Fitting a nanobody to a bacterial ParB/Sulfiredoxin domain

A glutamate on a loop of the target, a bacterial ParB/Sulfiredoxin domain-containing protein, sits in a cluster of hydrogen bonds from the nanobody that serves as the binder. Each effect reported here is computed from a predicted structure, and nothing is measured.

Target sequence: MKTSTKKNNQTKDSIWMKEPEDHDFPAAQDYLELLFEPDEAKKMVEKLKTAPTITKKSKDILRASKLALLPETNIHVKENLKKVQKNKKLSPILLVRGQHELIIADGYHRLCCSYYLTEDLEVPCRLI

Starting binder: EVQLVESGGGLVQAGGSLRLSCVASGIDVSTSFLAWYRQPPGNERDWVATINPYGTSYADSVKGRFTVSRDNAKNTLYLQMNSLEPEDTATYYCWDISDDIWGQGTLVTVSS

Here is the predicted structure of the unmutated complex.
Amino acid sequence: MKTSTKKNNQTKDSIWMKEPEDHDFPAAQDYLELLFEPDEAKKMVEKLKTAPTITKKSKDILRASKLALLPETNIHVKENLKKVQKNKKLSPILLVRGQHELIIADGYHRLCCSYYLTEDLEVPCRLI
Amino acid sequence: EVQLVESGGGLVQAGGSLRLSCVASGIDVSTSFLAWYRQPPGNERDWVATINPYGTSYADSVKGRFTVSRDNAKNTLYLQMNSLEPEDTATYYCWDISDDIWGQGTLVTVSS
Repeated sequence: MKTSTKKNNQTKDSIWMKEPEDHDFPAAQDYLELLFEPDEAKKMVEKLKTAPTITKKSKDILRASKLALLPETNIHVKENLKKVQKNKKLSPILLVRGQHELIIADGYHRLCCSYYLTEDLEVPCRLI
Repeated sequence: EVQLVESGGGLVQAGGSLRLSCVASGIDVSTSFLAWYRQPPGNERDWVATINPYGTSYADSVKGRFTVSRDNAKNTLYLQMNSLEPEDTATYYCWDISDDIWGQGTLVTVSS
């Protein structure tokens, strides 16, 4: 059996896009505007558009963000699992360092979906 | 038509082992996204384990004790349960995630 590191990298390439989709950024801005003034949220989104895509473990992102793992029965998590089953790729997670916790600006349901695919799955993300 | 039939439940003493089976028809277990859930008496259904072509995942409460696997030739999903505790008492269900089909369940009772 392949090592967990090699298996995780192969799984990542078959599941994830290399770049965010265009609609991910307006979604992230809508969410960030709940936490920050509009001008600040806009600056954060512009940084996300140019940040490098890196990888982090899905469970580390959940713990740092203090968010619960949504169940597989959640309609959005389930739809992401169906998407992966149909060999369609997921876009990277958009993250912002908050004062007290990591903010998932976009991709919470995709992140929860990834938790159920395989243990210790590293997911692509942009972090500012 | 997708059908899932669980079996293998029963009464077992704490520390014991049990293997559950889920025989599938209408889907190919080798390419499906399948899960085991359990419903303790008087409680909600809780996730136990998931298996798909990319790998497996387990709830923290069963990790190291339970193993999900499949036999593609028999089109069957298994849950091997070791080191059983009274808290594992529940009705166990298999679930086809994409078709949203549940089996009828099989009762596991763990006595102290």

Residues are numbered sequentially along each chain, not by an antibody scheme. The glutamate is E72, and its partners are binder Y37, W47 and T50. Nearby, the binder's CDR3 lies against a target helix bearing K78, L81, K82 and Q85, while CDR2 follows the target from Y115 to E119. Binder F33, in CDR1, touches both surfaces. Each trial makes one replacement in the baseline, the best design up to that point.

1. What comes of D to N at position 99, a CDR3 residue with no lasting contact with the target? The replacement is predicted to be tolerated, with no gain, so the baseline stays. Asparagine finds no partner either, which suggests that the charge here matters little.

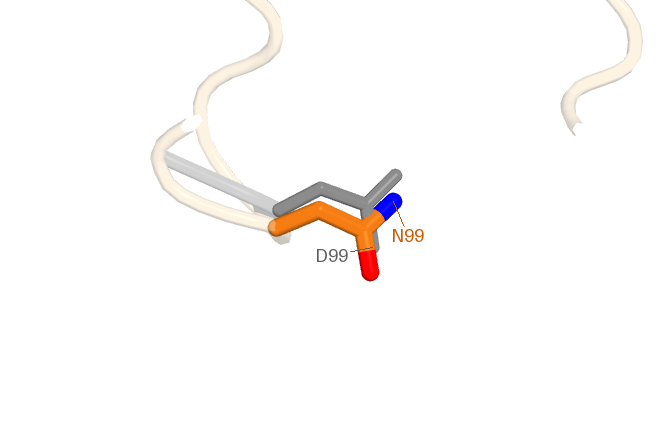
D to N at position 99, with the old side chain gray and the new one orange; target residues, blue in the close-ups, are too distant to appear here. Only one of the repeated predictions is pictured each time, with dashes for its possible hydrogen bonds; the discussion ignores those that don't recur across predictions.

2. What about D to T at position 28, in CDR1, where aspartate has no regular target partner? Computed binding is about level, and aspartate is kept. Threonine also stays out of the interface, the likely reason that so little changes.

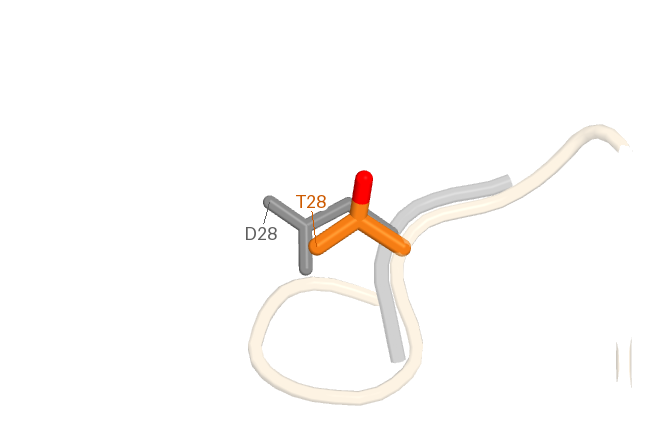
D to T at position 28, with no target residue near enough to draw.

3. In CDR3, a serine rests against target K82 and hydrogen bonds to K82 and Q85, so what does S to F at position 98 do? Computed binding goes up, and this becomes the baseline. The ring lies across target L81, K82 and Q85, and binder I97 and Y54 gain hydrogen bonds to the same helix. Covering the leucine and the carbon stems of lysine and glutamine probably outweighs the losses, which include serine's hydrogen bonds and the salt bridge from binder D100 to target K78.

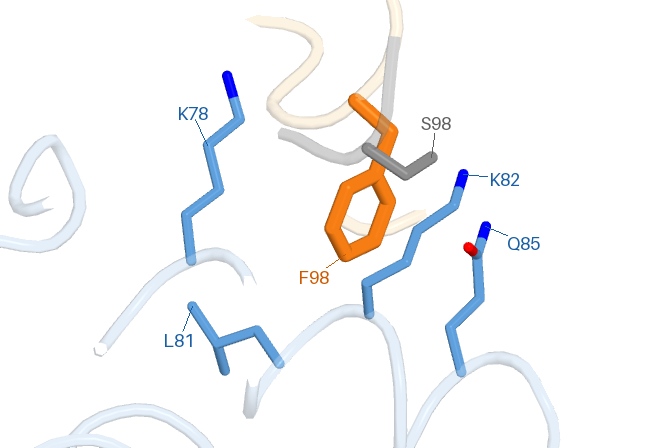
S to F at position 98, beside target K78, L81, K82 and Q85.

4. How does S to N at position 57 fare, where the CDR2 serine touches target Y116 and hydrogen bonds to the backbone of Y115? It is predicted to be severely damaging and is dropped. Asparagine keeps the hydrogen bond but leans on target Y115 and E119 instead of Y116. So close to the target's backbone, a longer side chain may keep the loop from seating.

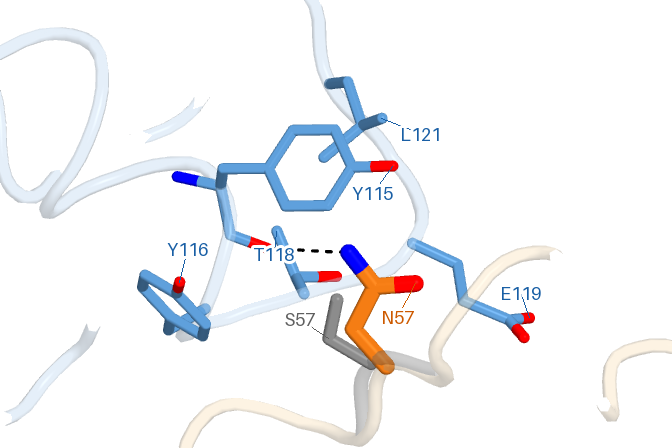
S to N at position 57, with target Y115, Y116, T118 and E119.

5. And S to D at position 57, replacing that same serine beside target Y115 and Y116? Computed binding goes down sharply, so serine stays. The complex is too uncertain for its contacts to be read. Aspartate is about as large as asparagine, and its charge may also sit poorly near the target's backbone carbonyls and E119.

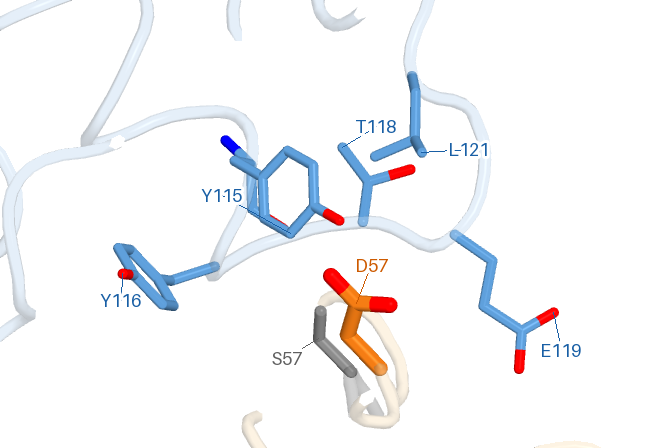
S to D at position 57, with target Y115, Y116, T118 and E119.

6. What follows from F to L at position 98, where the ring covers target L81, K82 and Q85? The replacement is predicted to be damaging, and phenylalanine remains. Leucine reaches the same residues, so the contacts alone do not explain the result. A broad, flat ring may simply cover them more fully.

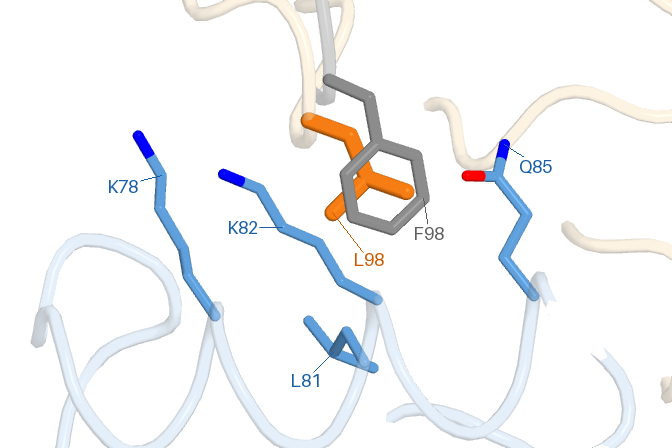
F to L at position 98, against target K78, L81, K82 and Q85.

7. A CDR2 glycine only grazes target L117 and T118, so what happens with G to T at position 55? Computed binding goes down a long way, and the baseline holds. Threonine brushes target Y116 through E119, while binder N52 loses its hold on target L117 and binder Y37 its hydrogen bond to target E72. Glycine allows backbone angles that other residues resist, and the loop may depend on them.

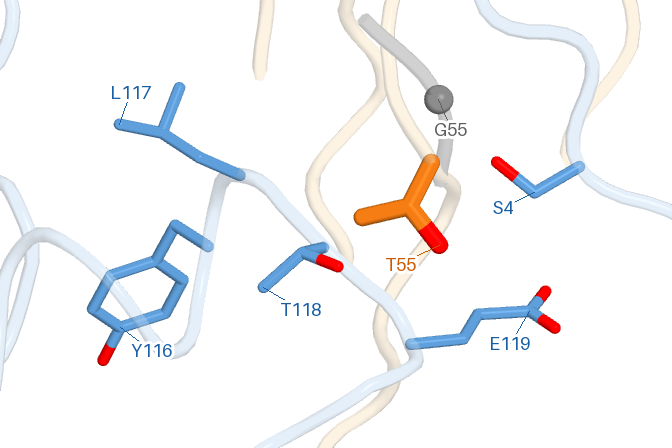
G to T at position 55, near target Y116, L117, T118 and E119.

8. What does G to R at position 55 do in that spot next to target L117 and T118? It is predicted to be highly damaging and is set aside. No reliable arrangement of the two proteins emerges. Arginine could in principle pair with target E119, but its bulk or the loss of glycine's flexibility probably costs more.

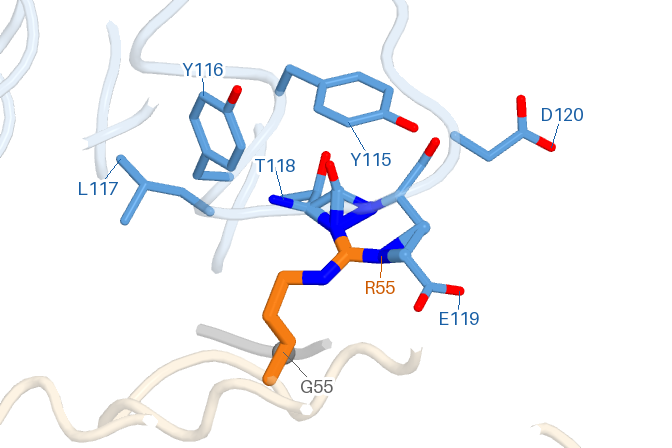
G to R at position 55, with the target stretch from Y115 to D120.

9. What is the effect of N to S at position 52, where the CDR2 asparagine presses on target L117 and hydrogen bonds to the backbone of Y116 and L117? The replacement is predicted to be advantageous and joins F98 in the baseline. Serine gives up those bonds and only skims L117, while binder T50 settles against target E72. With contacts to target E119 also lost, the gain is not easily explained. A smaller residue may let CDR2 sit with less strain.

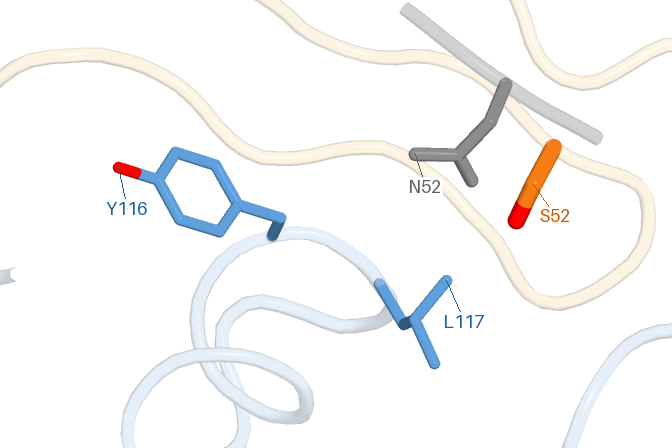
N to S at position 52, beside target Y116 and L117.

10. How does the design respond to F to Q at position 98, which puts an amide where the ring meets target L81, K82 and Q85? Computed binding goes down, and the ring is retained. Of those partners glutamine keeps only Q85, and binder I97 loses contact with target K78. A flexible polar chain seems a poorer cover for this helix face.

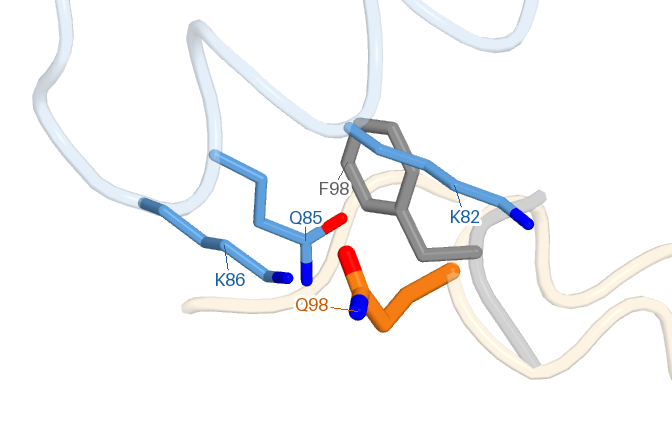
F to Q at position 98, with the old binder overlaid on the new pose, near target K82, Q85 and K86.

11. In CDR1, a phenylalanine lies against target Q85 and L117, so what comes of F to I at position 33? Computed binding goes up, and isoleucine is carried forward. It keeps both contacts, adds target L81, and hydrogen bonds through its backbone to Q85. Hydrogen bonds elsewhere are both lost and gained, with binder W47 now bonding to target E72. The compact, branched side chain probably nests better between the target's leucines.

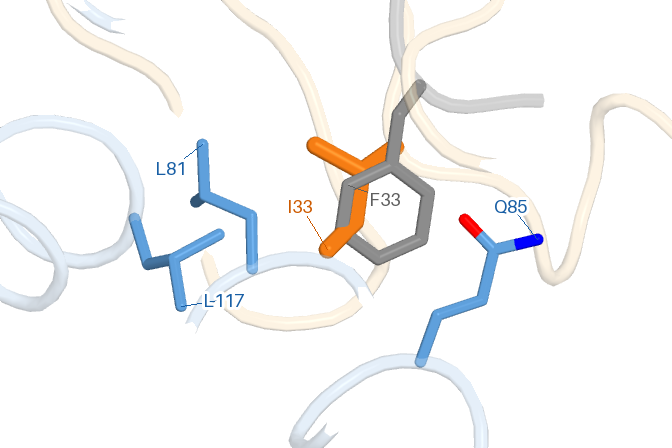
F to I at position 33, among target L81, Q85 and L117.

12. What about Y to F at position 54, where the CDR2 tyrosine touches target D13, I15 and V84? This is predicted to be tolerated but no better, leaving the baseline as it is. Phenylalanine stays on I15 and V84 and loses D13, which suggests that the hydroxyl contributes little.

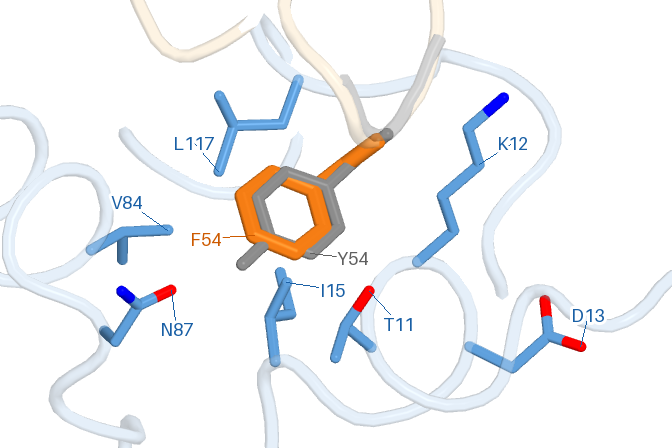
Y to F at position 54, with target residues including D13, I15 and V84.

13. How does G to K at position 55 turn out, with the glycine now lightly touching only target L117? Computed binding goes down steeply, and glycine stays. Lysine reaches target T118, but binder I33 leaves target L81 and binder W47 loses its bond to target E72. Making room for the side chain appears to disturb the wider interface.

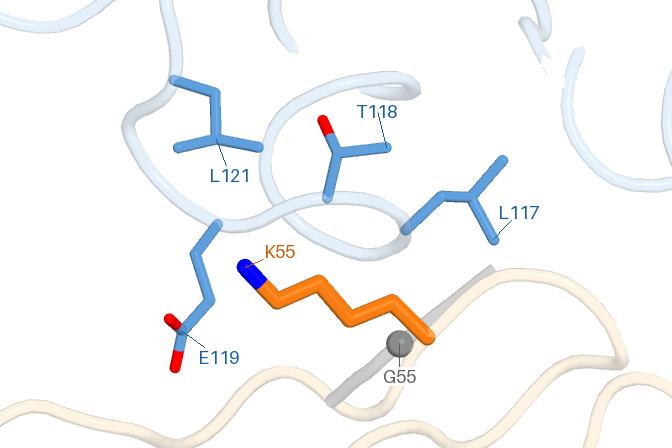
G to K at position 55, near target L117, T118, E119 and L121.

14. What of G to S at position 55, a much smaller addition beside target L117? It too is predicted to be severely damaging and is not kept. Serine hydrogen bonds to the backbone of target E119, yet binder K63 loses its salt bridge to that residue and binder I33 again leaves target L81. Such a cost from so small a side chain points to a need for glycine's backbone freedom.

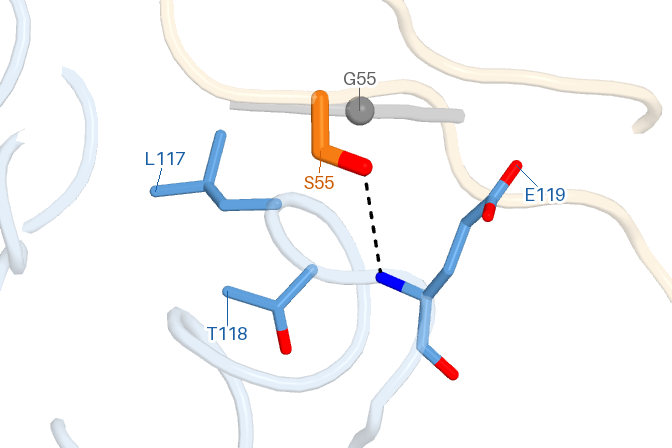
G to S at position 55, near target L117, T118 and E119.

15. A CDR1 alanine sits just within reach of target E72, so what does A to R at position 35 bring? Computed binding goes down heavily, and alanine remains. The binder cannot be placed with confidence. Although the charges are complementary, arginine is probably too long for a space where other binder side chains already surround the glutamate.

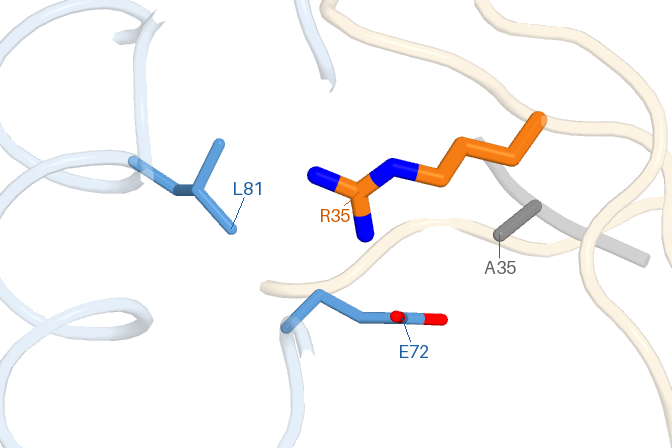
A to R at position 35, with target E72 and L81.

16. What happens with S to Y at position 52, where serine makes only glancing contact with target L117? The replacement is predicted to be very damaging, so serine is kept. There is no dependable model of the new contacts. Crowding is the likely cause, since serine does better here than asparagine, and the much larger tyrosine does badly.

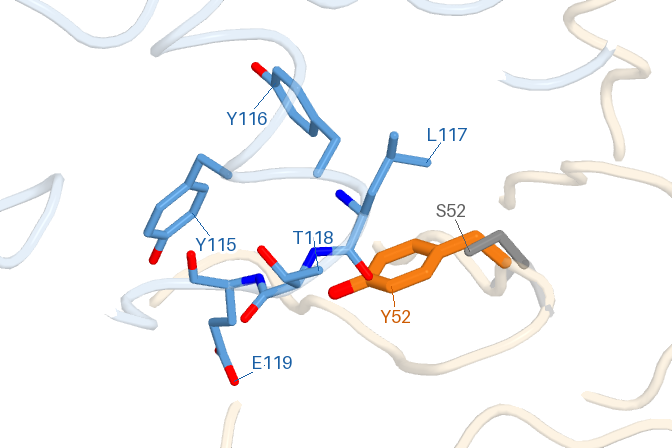
S to Y at position 52, with the variant overlaid on the earlier design's pose, beside target Y115 through E119.

17. How does G to I at position 55 fare, putting a hydrophobic group where glycine skims target L117? Computed binding goes down by a wide margin, and the baseline is unchanged. The prediction settles on no trustworthy complex. Isoleucine branches next to the backbone, which would suit a turn shaped around glycine poorly.

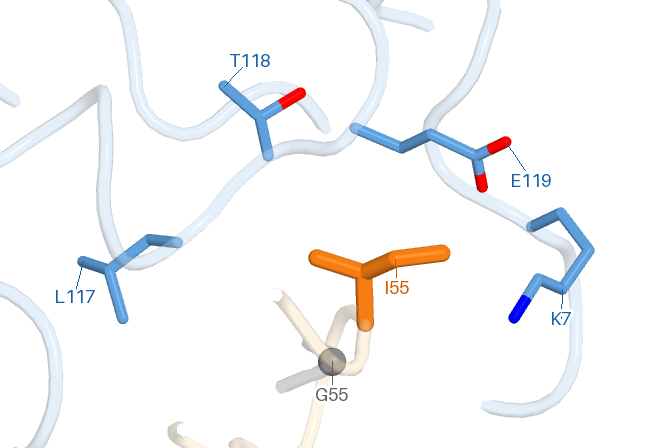
G to I at position 55, with target K7, L117, T118 and E119.

18. What does S to A at position 57 do, given that serine now touches target Y116 and E119 and hydrogen bonds to the backbone of Y116? It is predicted to be tolerated, and with no clear gain serine stays. Alanine keeps both packing contacts without the hydrogen bond. Taken with the asparagine and aspartate trials, this suggests that small size matters more here than the hydroxyl.

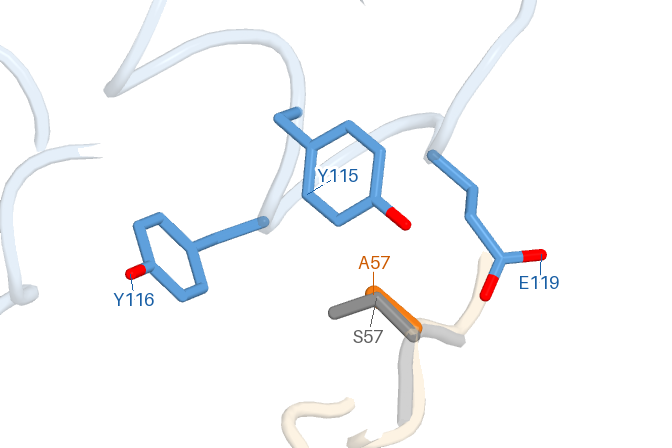
S to A at position 57, beside target Y115, Y116 and E119.

19. What does F to L at position 98 do in the present baseline, where the ring lies on target K82, Q85 and K86? Computed binding goes down, and phenylalanine is kept. Leucine holds K82 and Q85 but misses K86, while binder W47 loses its bond to target E72 and binder W95 its contact with target K78. Again, the ring's greater area is the plausible difference.

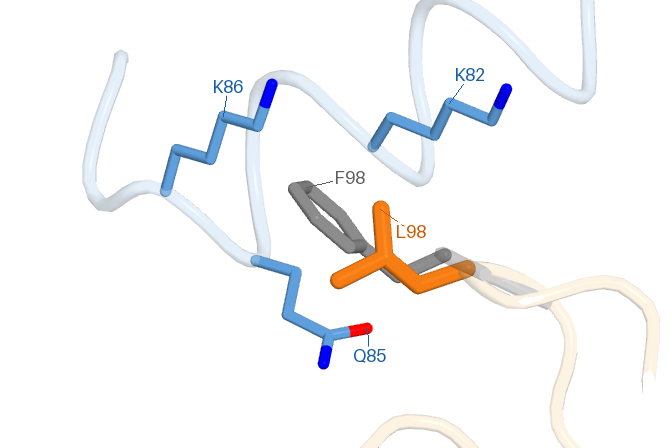
F to L at position 98, against target K82, Q85 and K86.

The best design overall combines S to F at position 98, N to S at position 52 and F to I at position 33. Its computed binding is far better than that of the starting nanobody.

Final binder: EVQLVESGGGLVQAGGSLRLSCVASGIDVSTSILAWYRQPPGNERDWVATISPYGTSYADSVKGRFTVSRDNAKNTLYLQMNSLEPEDTATYYCWDIFDDIWGQGTLVTVSS

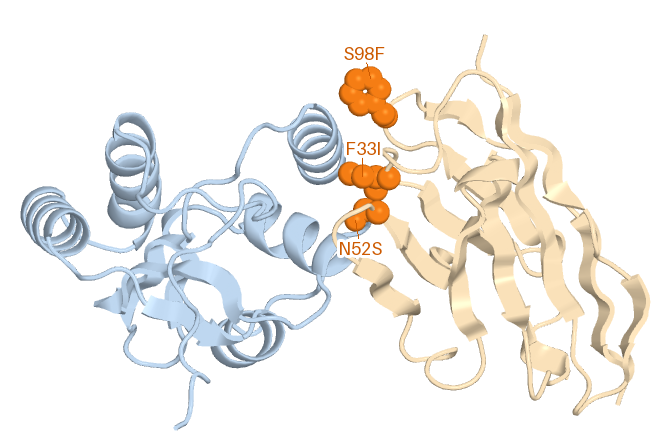
The whole final complex, with the target pale blue, the binder pale orange and the side chains that differ from the start as orange spheres.

What does this target want from a binder? Along the target helix from K78 to K86, the predictions favor well-fitted hydrophobic side chains. These are an aromatic ring at binder position 98, in preference to leucine, glutamine or serine, and a compact isoleucine at 33 between target L81 and L117. At binder position 54, either tyrosine or phenylalanine serves against target I15 and V84.

Much of the remaining modelled interface rests on positions that no trial varies. Binder Y37, W47 and T50 hydrogen bond to target E72, and binder W95 and I97 lie against target K78. Binder D60, K63 and D100 form salt bridges with target K59, E119 and K78, respectively.

Where CDR2 meets target Y115 through E119, the predictions favor small residues: serine at binder position 52, glycine at 55, and serine or alanine at 57. They argue against larger side chains at these positions, and against arginine at 35, even where a new hydrogen bond or charge pair looks within reach.